Reading a nanobody interface with a Pam3 gp18-like protein

The target is a Bacillales protein containing a cyanophage baseplate Pam3 plug gp18 domain, and the sequence shown may be just one domain of it. Its binding site takes in the N-terminal loop (M1 to I6), helical E8, strand residues F14 to E17 and L22, and the C-terminal L101 and L102.

Target sequence: MHIEIIKEEIPYRFEMELAKELFTFEVHYNKRYDFFTIGIEKDGQVIVVGEKVVLDSPLFYALNDKRLPKVTITPKDNSGSETRITFENLGETVLLEIGGLL

Starting nanobody: QVQLQESGGGSVQAGGSLKLSCAASGRTSSIYEMGWFRQAPGQDREFVATITWSGSTDYADSVKGRFTISRDNAKNTGYLQMNSLKPEDTAVYYCAAENLQKPRGSDKFDYWGQGTQVTVSS

Predicted starting complex, target first:
Amino acid sequence: MHIEIIKEEIPYRFEMELAKELFTFEVHYNKRYDFFTIGIEKDGQVIVVGEKVVLDSPLFYALNDKRLPKVTITPKDNSGSETRITFENLGETVLLEIGGLL
Amino acid sequence: QVQLQESGGGSVQAGGSLKLSCAASGRTSSIYEMGWFRQAPGQDREFVATITWSGSTDYADSVKGRFTISRDNAKNTGYLQMNSLKPEDTAVYYCAAENLQKPRGSDKFDYWGQGTQVTVSS
């Protein structure tokens, strides 16, 4: 189970239902340094702006905000050979995996 | 962005069995719940069964003990095993899916197949 990112449409927003709560994500890409960022909102309120998407690092993990989704979202390499996330490998060998779904 | 294709329908004698399949294709990465619904001519569409990605199931009272829903998450395919079929099970059977990554203005089930006919003769 993973989040699909349409790299060609970045920056864009999409909705996701996680643990029966509705969230809005906003995805951006930094062309100069080749990395992605994700923001998250709930009920029209911004919770996080510009969280860097890092391989094996759960999104929003260090935050203690009860509005955050009660799941894990972790960029994972499915090839065994990637060392970081790039424009080329996101959505290919590197996927934003959802954990903790009931 | 998700397409559902049912298969396995057909005609069978009362007391017989059929197994329906629902193959999902397209953007299938976040399909959380799959379900089966049916519609007989002149009737409203009725709930048959659902299964979540984690394997939790629910059934209509009319099919409990006779039908079994299952899914293969690796194949993005759902199944409905129908045993002890009765003439009243005759209907078009529709597959449905809930995607966690929502299209605009979605209901609980965001995607529907075109249906497969099941006919049970006495």

All structures are computed rather than measured, and calculation likewise decides whether a mutation strengthens, weakens or maintains binding. Numbering is sequential along each chain, with no antibody scheme applied. The nanobody begins with CDR1 and CDR2 against the target's N-terminus and CDR3 along its strand. Each round mutates the running best and is compared with it.

1. What does S29G do in CDR1? Prediction: It is favored by the calculation and becomes the running best. Serine packs against target H2 and hydrogen-bonds to its backbone. Glycine gives up those contacts, keeps the backbone-to-backbone bond with H2 and adds a backbone bond to target E4. Its small size and flexibility may let the loop settle closer.

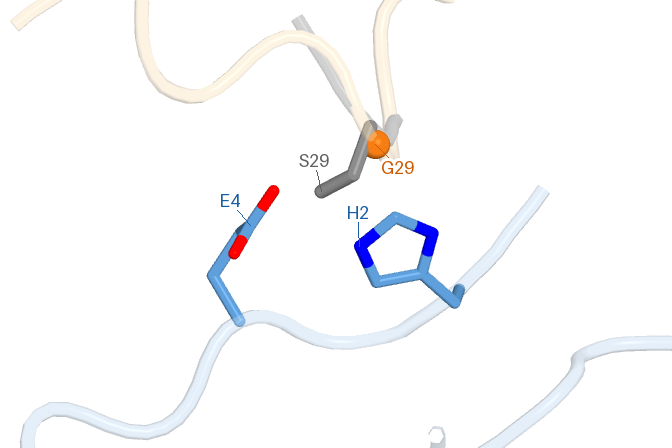
S29G beside target H2 and E4, with the old side chain gray, the new one orange and target residues blue. These views use one predicted model apiece and draw its polar contacts as dashes; some don't hold up in repeat predictions, and the text doesn't count them.

2. How does G29H fare at the same position? Prediction: The calculation disfavors it. Histidine keeps the backbone bond to target H2, packs on H2 and E4, and bonds to E4 through its side chain. Glycine's backbone bond to E4 disappears, and the added contacts apparently do not compensate.

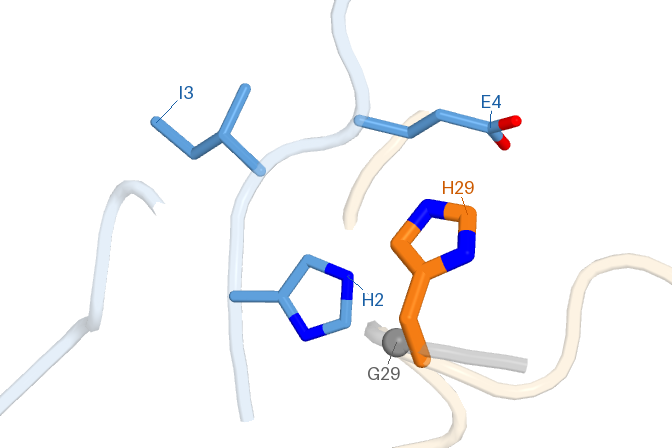
G29H with target H2, I3 and E4.

3. What about a positive charge there, G29R? Prediction: This is disfavored. Arginine retains the backbone bond to target H2, forms a salt bridge with E4 and rests against H2, E4 and L95, while binder Y32 gains contact with target M1. Again the backbone bond to E4 is lost, which may matter more than pairing charges.

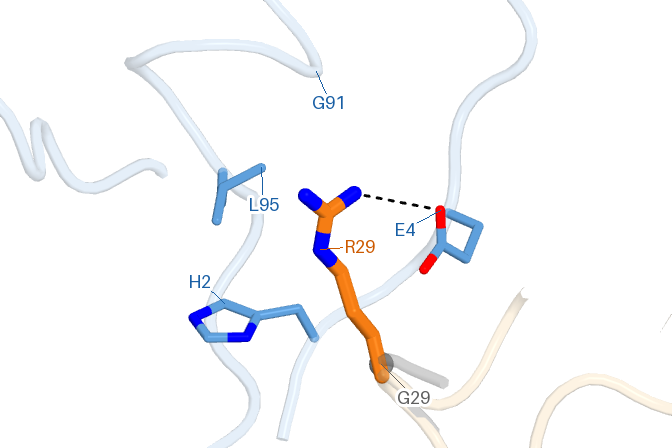
G29R with target H2, E4, G91 and L95.

4. What follows from the hydrophobic mutation G29L? Prediction: It is strongly disfavored by the calculation. The nanobody can no longer be placed reliably, so its contacts cannot be read. Leucine plausibly crowds the spot where glycine's backbone meets target H2 and E4.

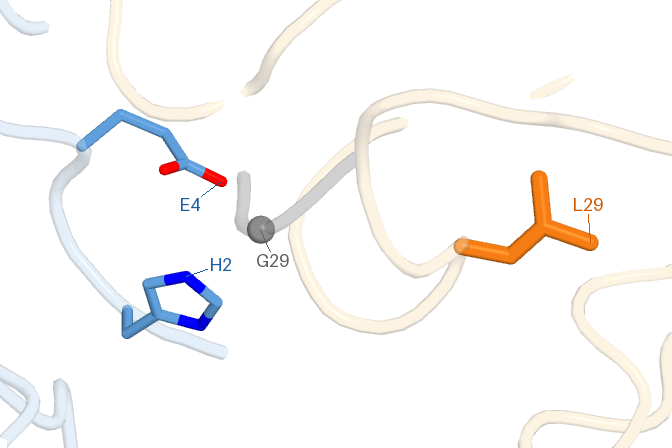
G29L laid onto the earlier design's pose, with target H2 and E4.

5. Farther along CDR1, what is the effect of Y32K? Prediction: The mutation is disfavored. Tyrosine hydrogen-bonds to the backbone of target L102, whereas the lysine variant has no dependable binding mode. A flexible, charged chain may be a poor substitute for a ring that holds its hydroxyl in place.

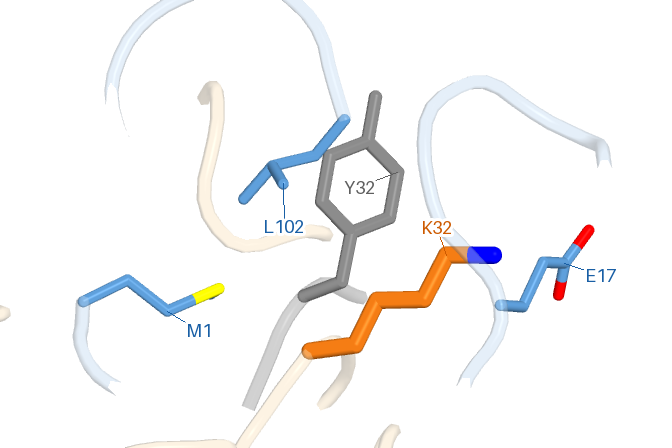
Y32K with target M1, E17 and L102.

6. How is S30F received in CDR1? Prediction: The calculation strongly disfavors it. Serine hydrogen-bonds to the backbone of target H2, and with phenylalanine the complex becomes uncertain. The ring cannot make that bond and is probably too large for the space.

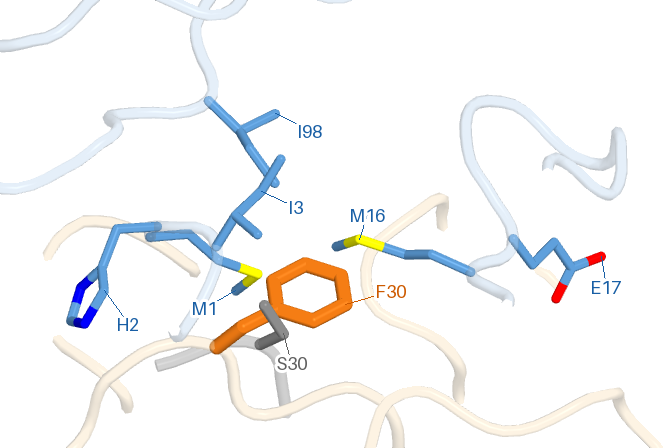
S30F with target M1, H2, I3, M16, E17 and I98.

7. What happens with R27I, early in CDR1? Prediction: It is heavily disfavored. Arginine lies across target E4 and I6, but no convincing arrangement emerges for isoleucine. A long chain with a positive tip seems better matched to this mixed acidic and hydrophobic patch.

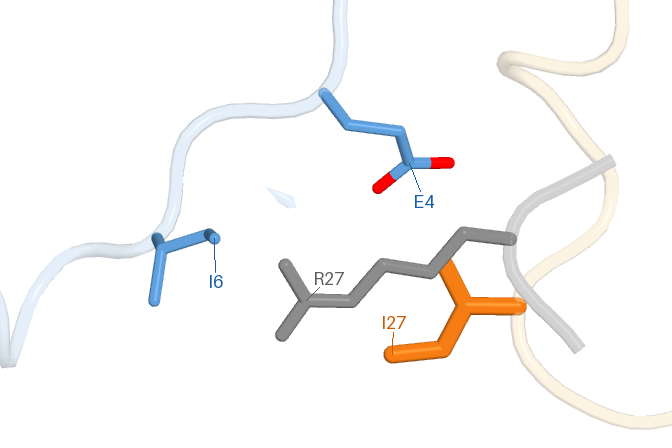
R27I with target E4 and I6.

8. In CDR3, what does P103R do? Prediction: It is favored by the calculation and joins S29G in the running best. Neither residue touches the target consistently, and binder S54 loses its bond to the backbone of target L102, so the contacts do not explain the gain. Freeing the loop from proline, or adding positive charge toward an acidic target, might contribute.

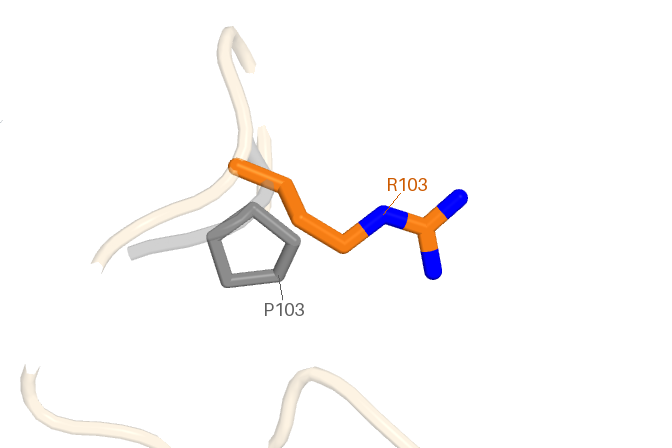
P103R, with no target residue close enough to be drawn.

9. How does W53Y in CDR2 compare? Prediction: The calculation is about neutral, and the running best keeps tryptophan. Both rings pack against target M1, suggesting that either supplies enough aromatic surface for the methionine.

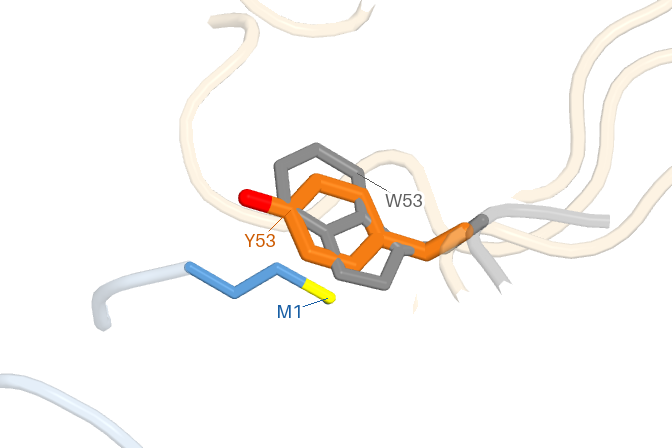
W53Y with target M1.

10. What comes of N99D in CDR3? Prediction: The calculation favors it, and it is carried forward with S29G + P103R. Neither asparagine nor aspartate has a lasting target contact. Binder S54 regains its bond to the backbone of target L102, while binder S30 loses its bond to target H2. The benefit may be indirect, perhaps through loop shape.

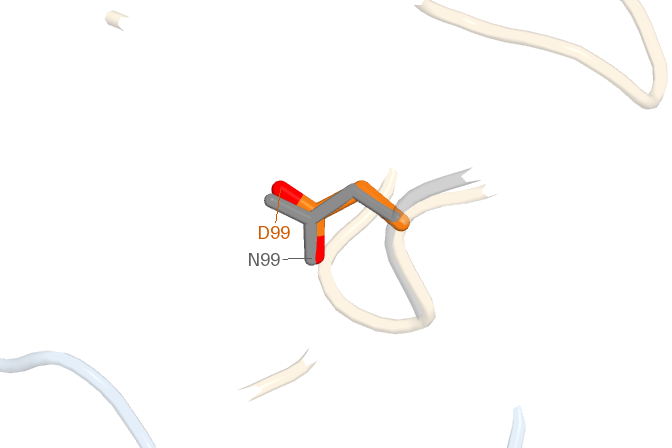
N99D, with no target residue close enough to be drawn.

11. What is the result of Y32R in CDR1? Prediction: It is strongly disfavored. In the running best, tyrosine packs on target M1 and L102 and bonds to the L102 backbone. Arginine instead pairs with target E17, binder R103 reaches target E9 and Y12, and binder E98 no longer sits near the like-charged E17. Yet binder S54 also lets go of L102, and the better charge pairing seems unable to replace that grip on the C-terminus.

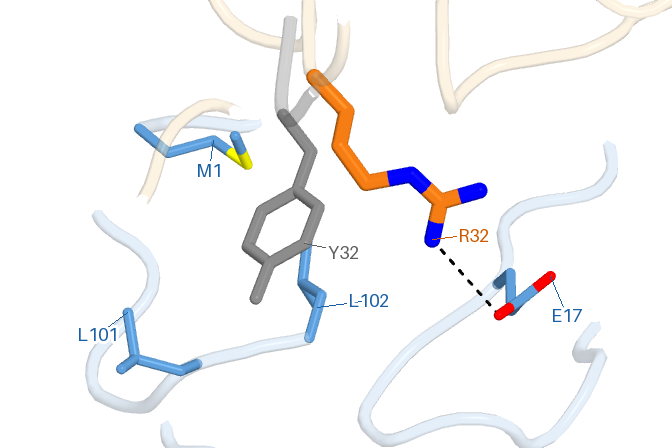
Y32R with target M1, E17, L101 and L102.

12. And the opposite charge, Y32D? Prediction: This is disfavored by the calculation. Short aspartate only grazes target M1. Both position 32 and binder S54 lose target L102, and binder L100 loses target L101, suggesting that tyrosine supports neighboring contacts as well as its own.

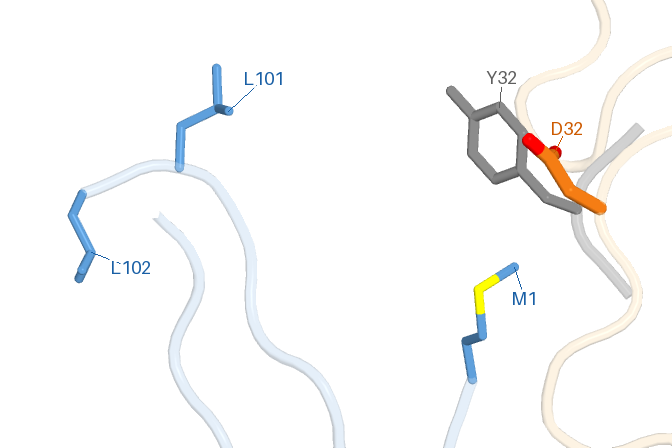
Y32D with target M1, L101 and L102.

13. How does G29K perform in CDR1? Prediction: The calculation strongly disfavors it. Although lysine could in principle pair with target E4, no trustworthy complex results. As with the other replacements, a side chain probably interferes with glycine's close backbone approach to H2 and E4.

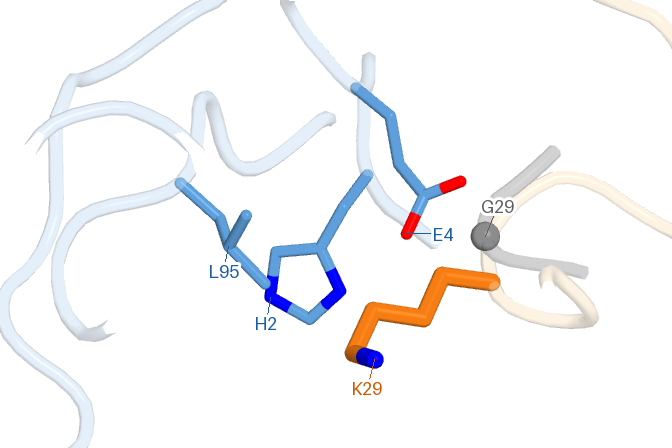
G29K with target H2, E4 and L95.

14. What does L100K do in CDR3? Prediction: It is heavily disfavored. Leucine nestles among target M1, M16, E17 and L101 and makes a backbone-to-backbone bond with E17. Lysine packs only on M16 and bonds to the E17 backbone through its side chain. The nanobody shifts, and binder Y32 and S54 lose their bonds to target L102. This largely hydrophobic cluster appears unsuited to a charge.

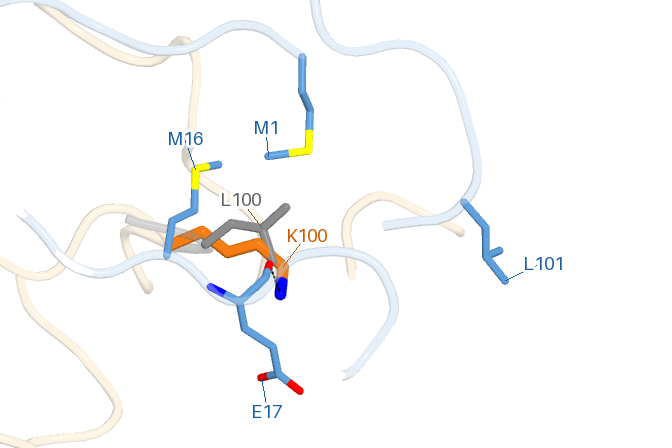
L100K with target M1, M16, E17 and L101.

15. What about a nonpolar residue in CDR1, Y32L? Prediction: It is strongly disfavored by the calculation. Leucine scarcely reaches target M1, and both it and binder S54 lack contact with target L102. Binder Q1 now meets target I6, binder R103 engages target E9 and Y12, and binder E98 leaves target E17. Hydrophobicity alone apparently cannot stand in for tyrosine's reach and hydroxyl.

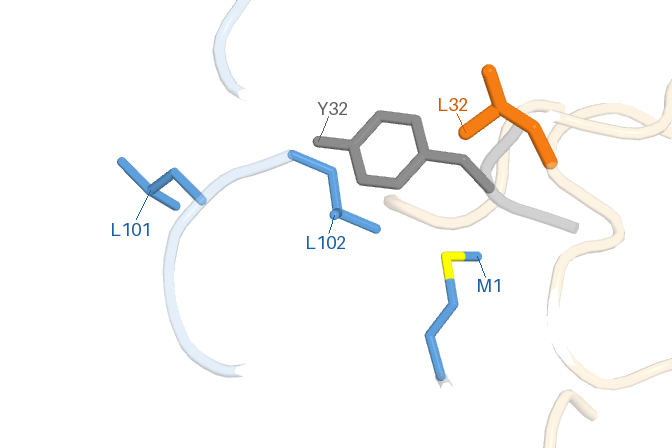
Y32L with target M1, L101 and L102.

16. How is S30V judged in CDR1? Prediction: The calculation strongly disfavors it. Serine now only brushes target M1, H2 and M16, yet valine leaves the binding mode unresolved. Together with phenylalanine, this suggests a position that needs something small or polar.

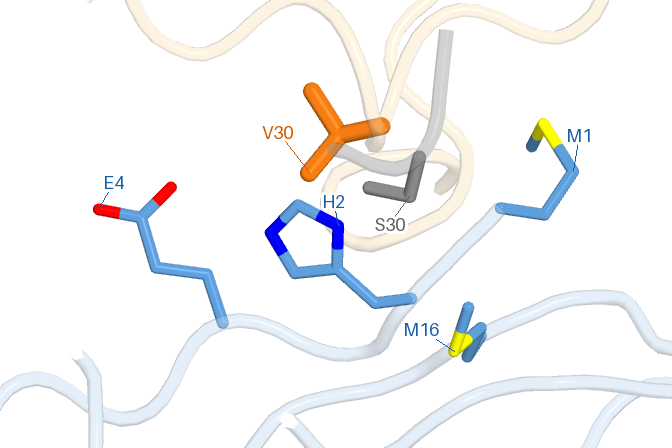
S30V with target M1, H2, E4 and M16.

17. What is the effect of Q101V in CDR3? Prediction: It is heavily disfavored. Glutamine packs against target I3, E4, F14 and M16 and bonds to the E4 backbone, linking the N-terminal loop to the strand. The valine variant cannot be positioned with confidence, probably because it lacks both the length and the amide.

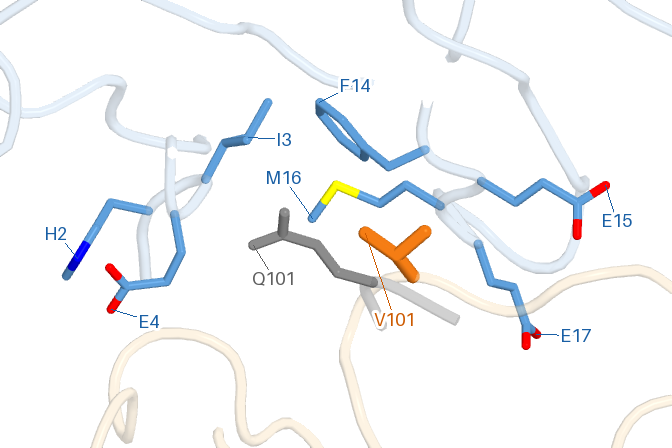
Q101V laid onto the earlier design's pose, with target H2, I3, E4, F14, E15, M16 and E17.

18. How does R27Y fare in CDR1? Prediction: The calculation disfavors it. Tyrosine covers target E4 and I6 as arginine does, but binder S54 loses its hold on target L102. Both replacements at 27 remove positive charge near E4, a possible cost, although the running best shows no salt bridge there.

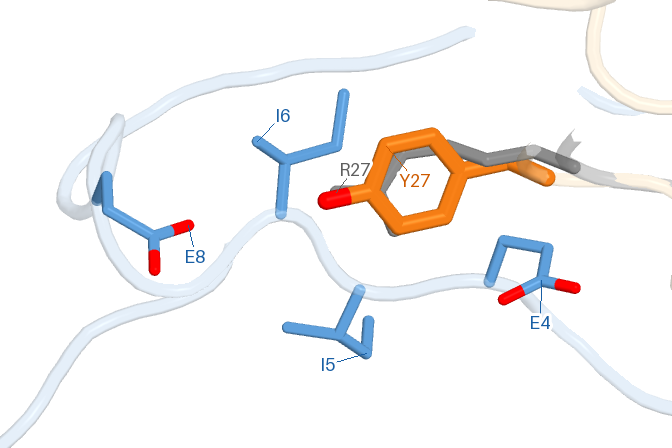
R27Y with target E4, I5, I6 and E8.

19. What happens with Y32V in CDR1? Prediction: It is disfavored by the calculation. Valine makes only glancing contact with target M1, and target L102 is lost by both this position and binder S54. Valine presumably cannot span the gap that tyrosine fills.

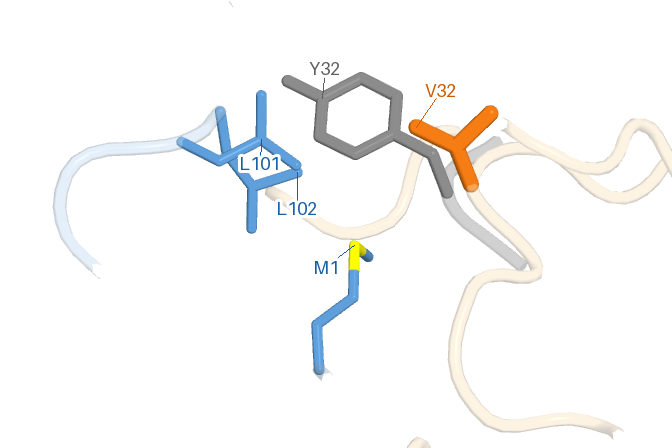
Y32V with target M1, L101 and L102.

The overall best design carries S29G + N99D + P103R. The calculation strongly favors it over the start, with moderate confidence in its predicted interface.

Final nanobody: QVQLQESGGGSVQAGGSLKLSCAASGRTGSIYEMGWFRQAPGQDREFVATITWSGSTDYADSVKGRFTISRDNAKNTGYLQMNSLKPEDTAVYYCAAEDLQKRRGSDKFDYWGQGTQVTVSS

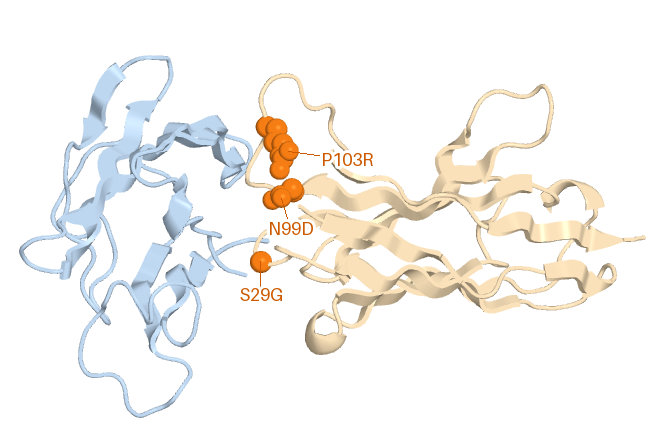
The final complex, with the target pale blue, the binder pale orange and side chains that differ from the start as orange spheres.

For this target, the predictions favor a binder that follows its backbone and holds both ends of its chain. In CDR1, they favor long, positive R27 over target E4 and I6, glycine at 29 for backbone bonds to H2 and E4, small polar S30, and tyrosine at 32 to join M1 and L102. In CDR2, either tryptophan or tyrosine at 53 covers target M1, while S54 bonds to target L102.

In CDR3, they favor hydrophobic L100 among target M1, M16 and L101, and long, polar Q101 between the target's loop and strand. Binder K102, never varied, bonds to the backbone of target E15 and pairs with E17. Binder D99 and R103 are favored without steady contact. The predictions argue against a side chain at 29, nonpolar bulk at 30, a positive charge at 100, shortening 101, and trading the hold on target L102 for new salt bridges.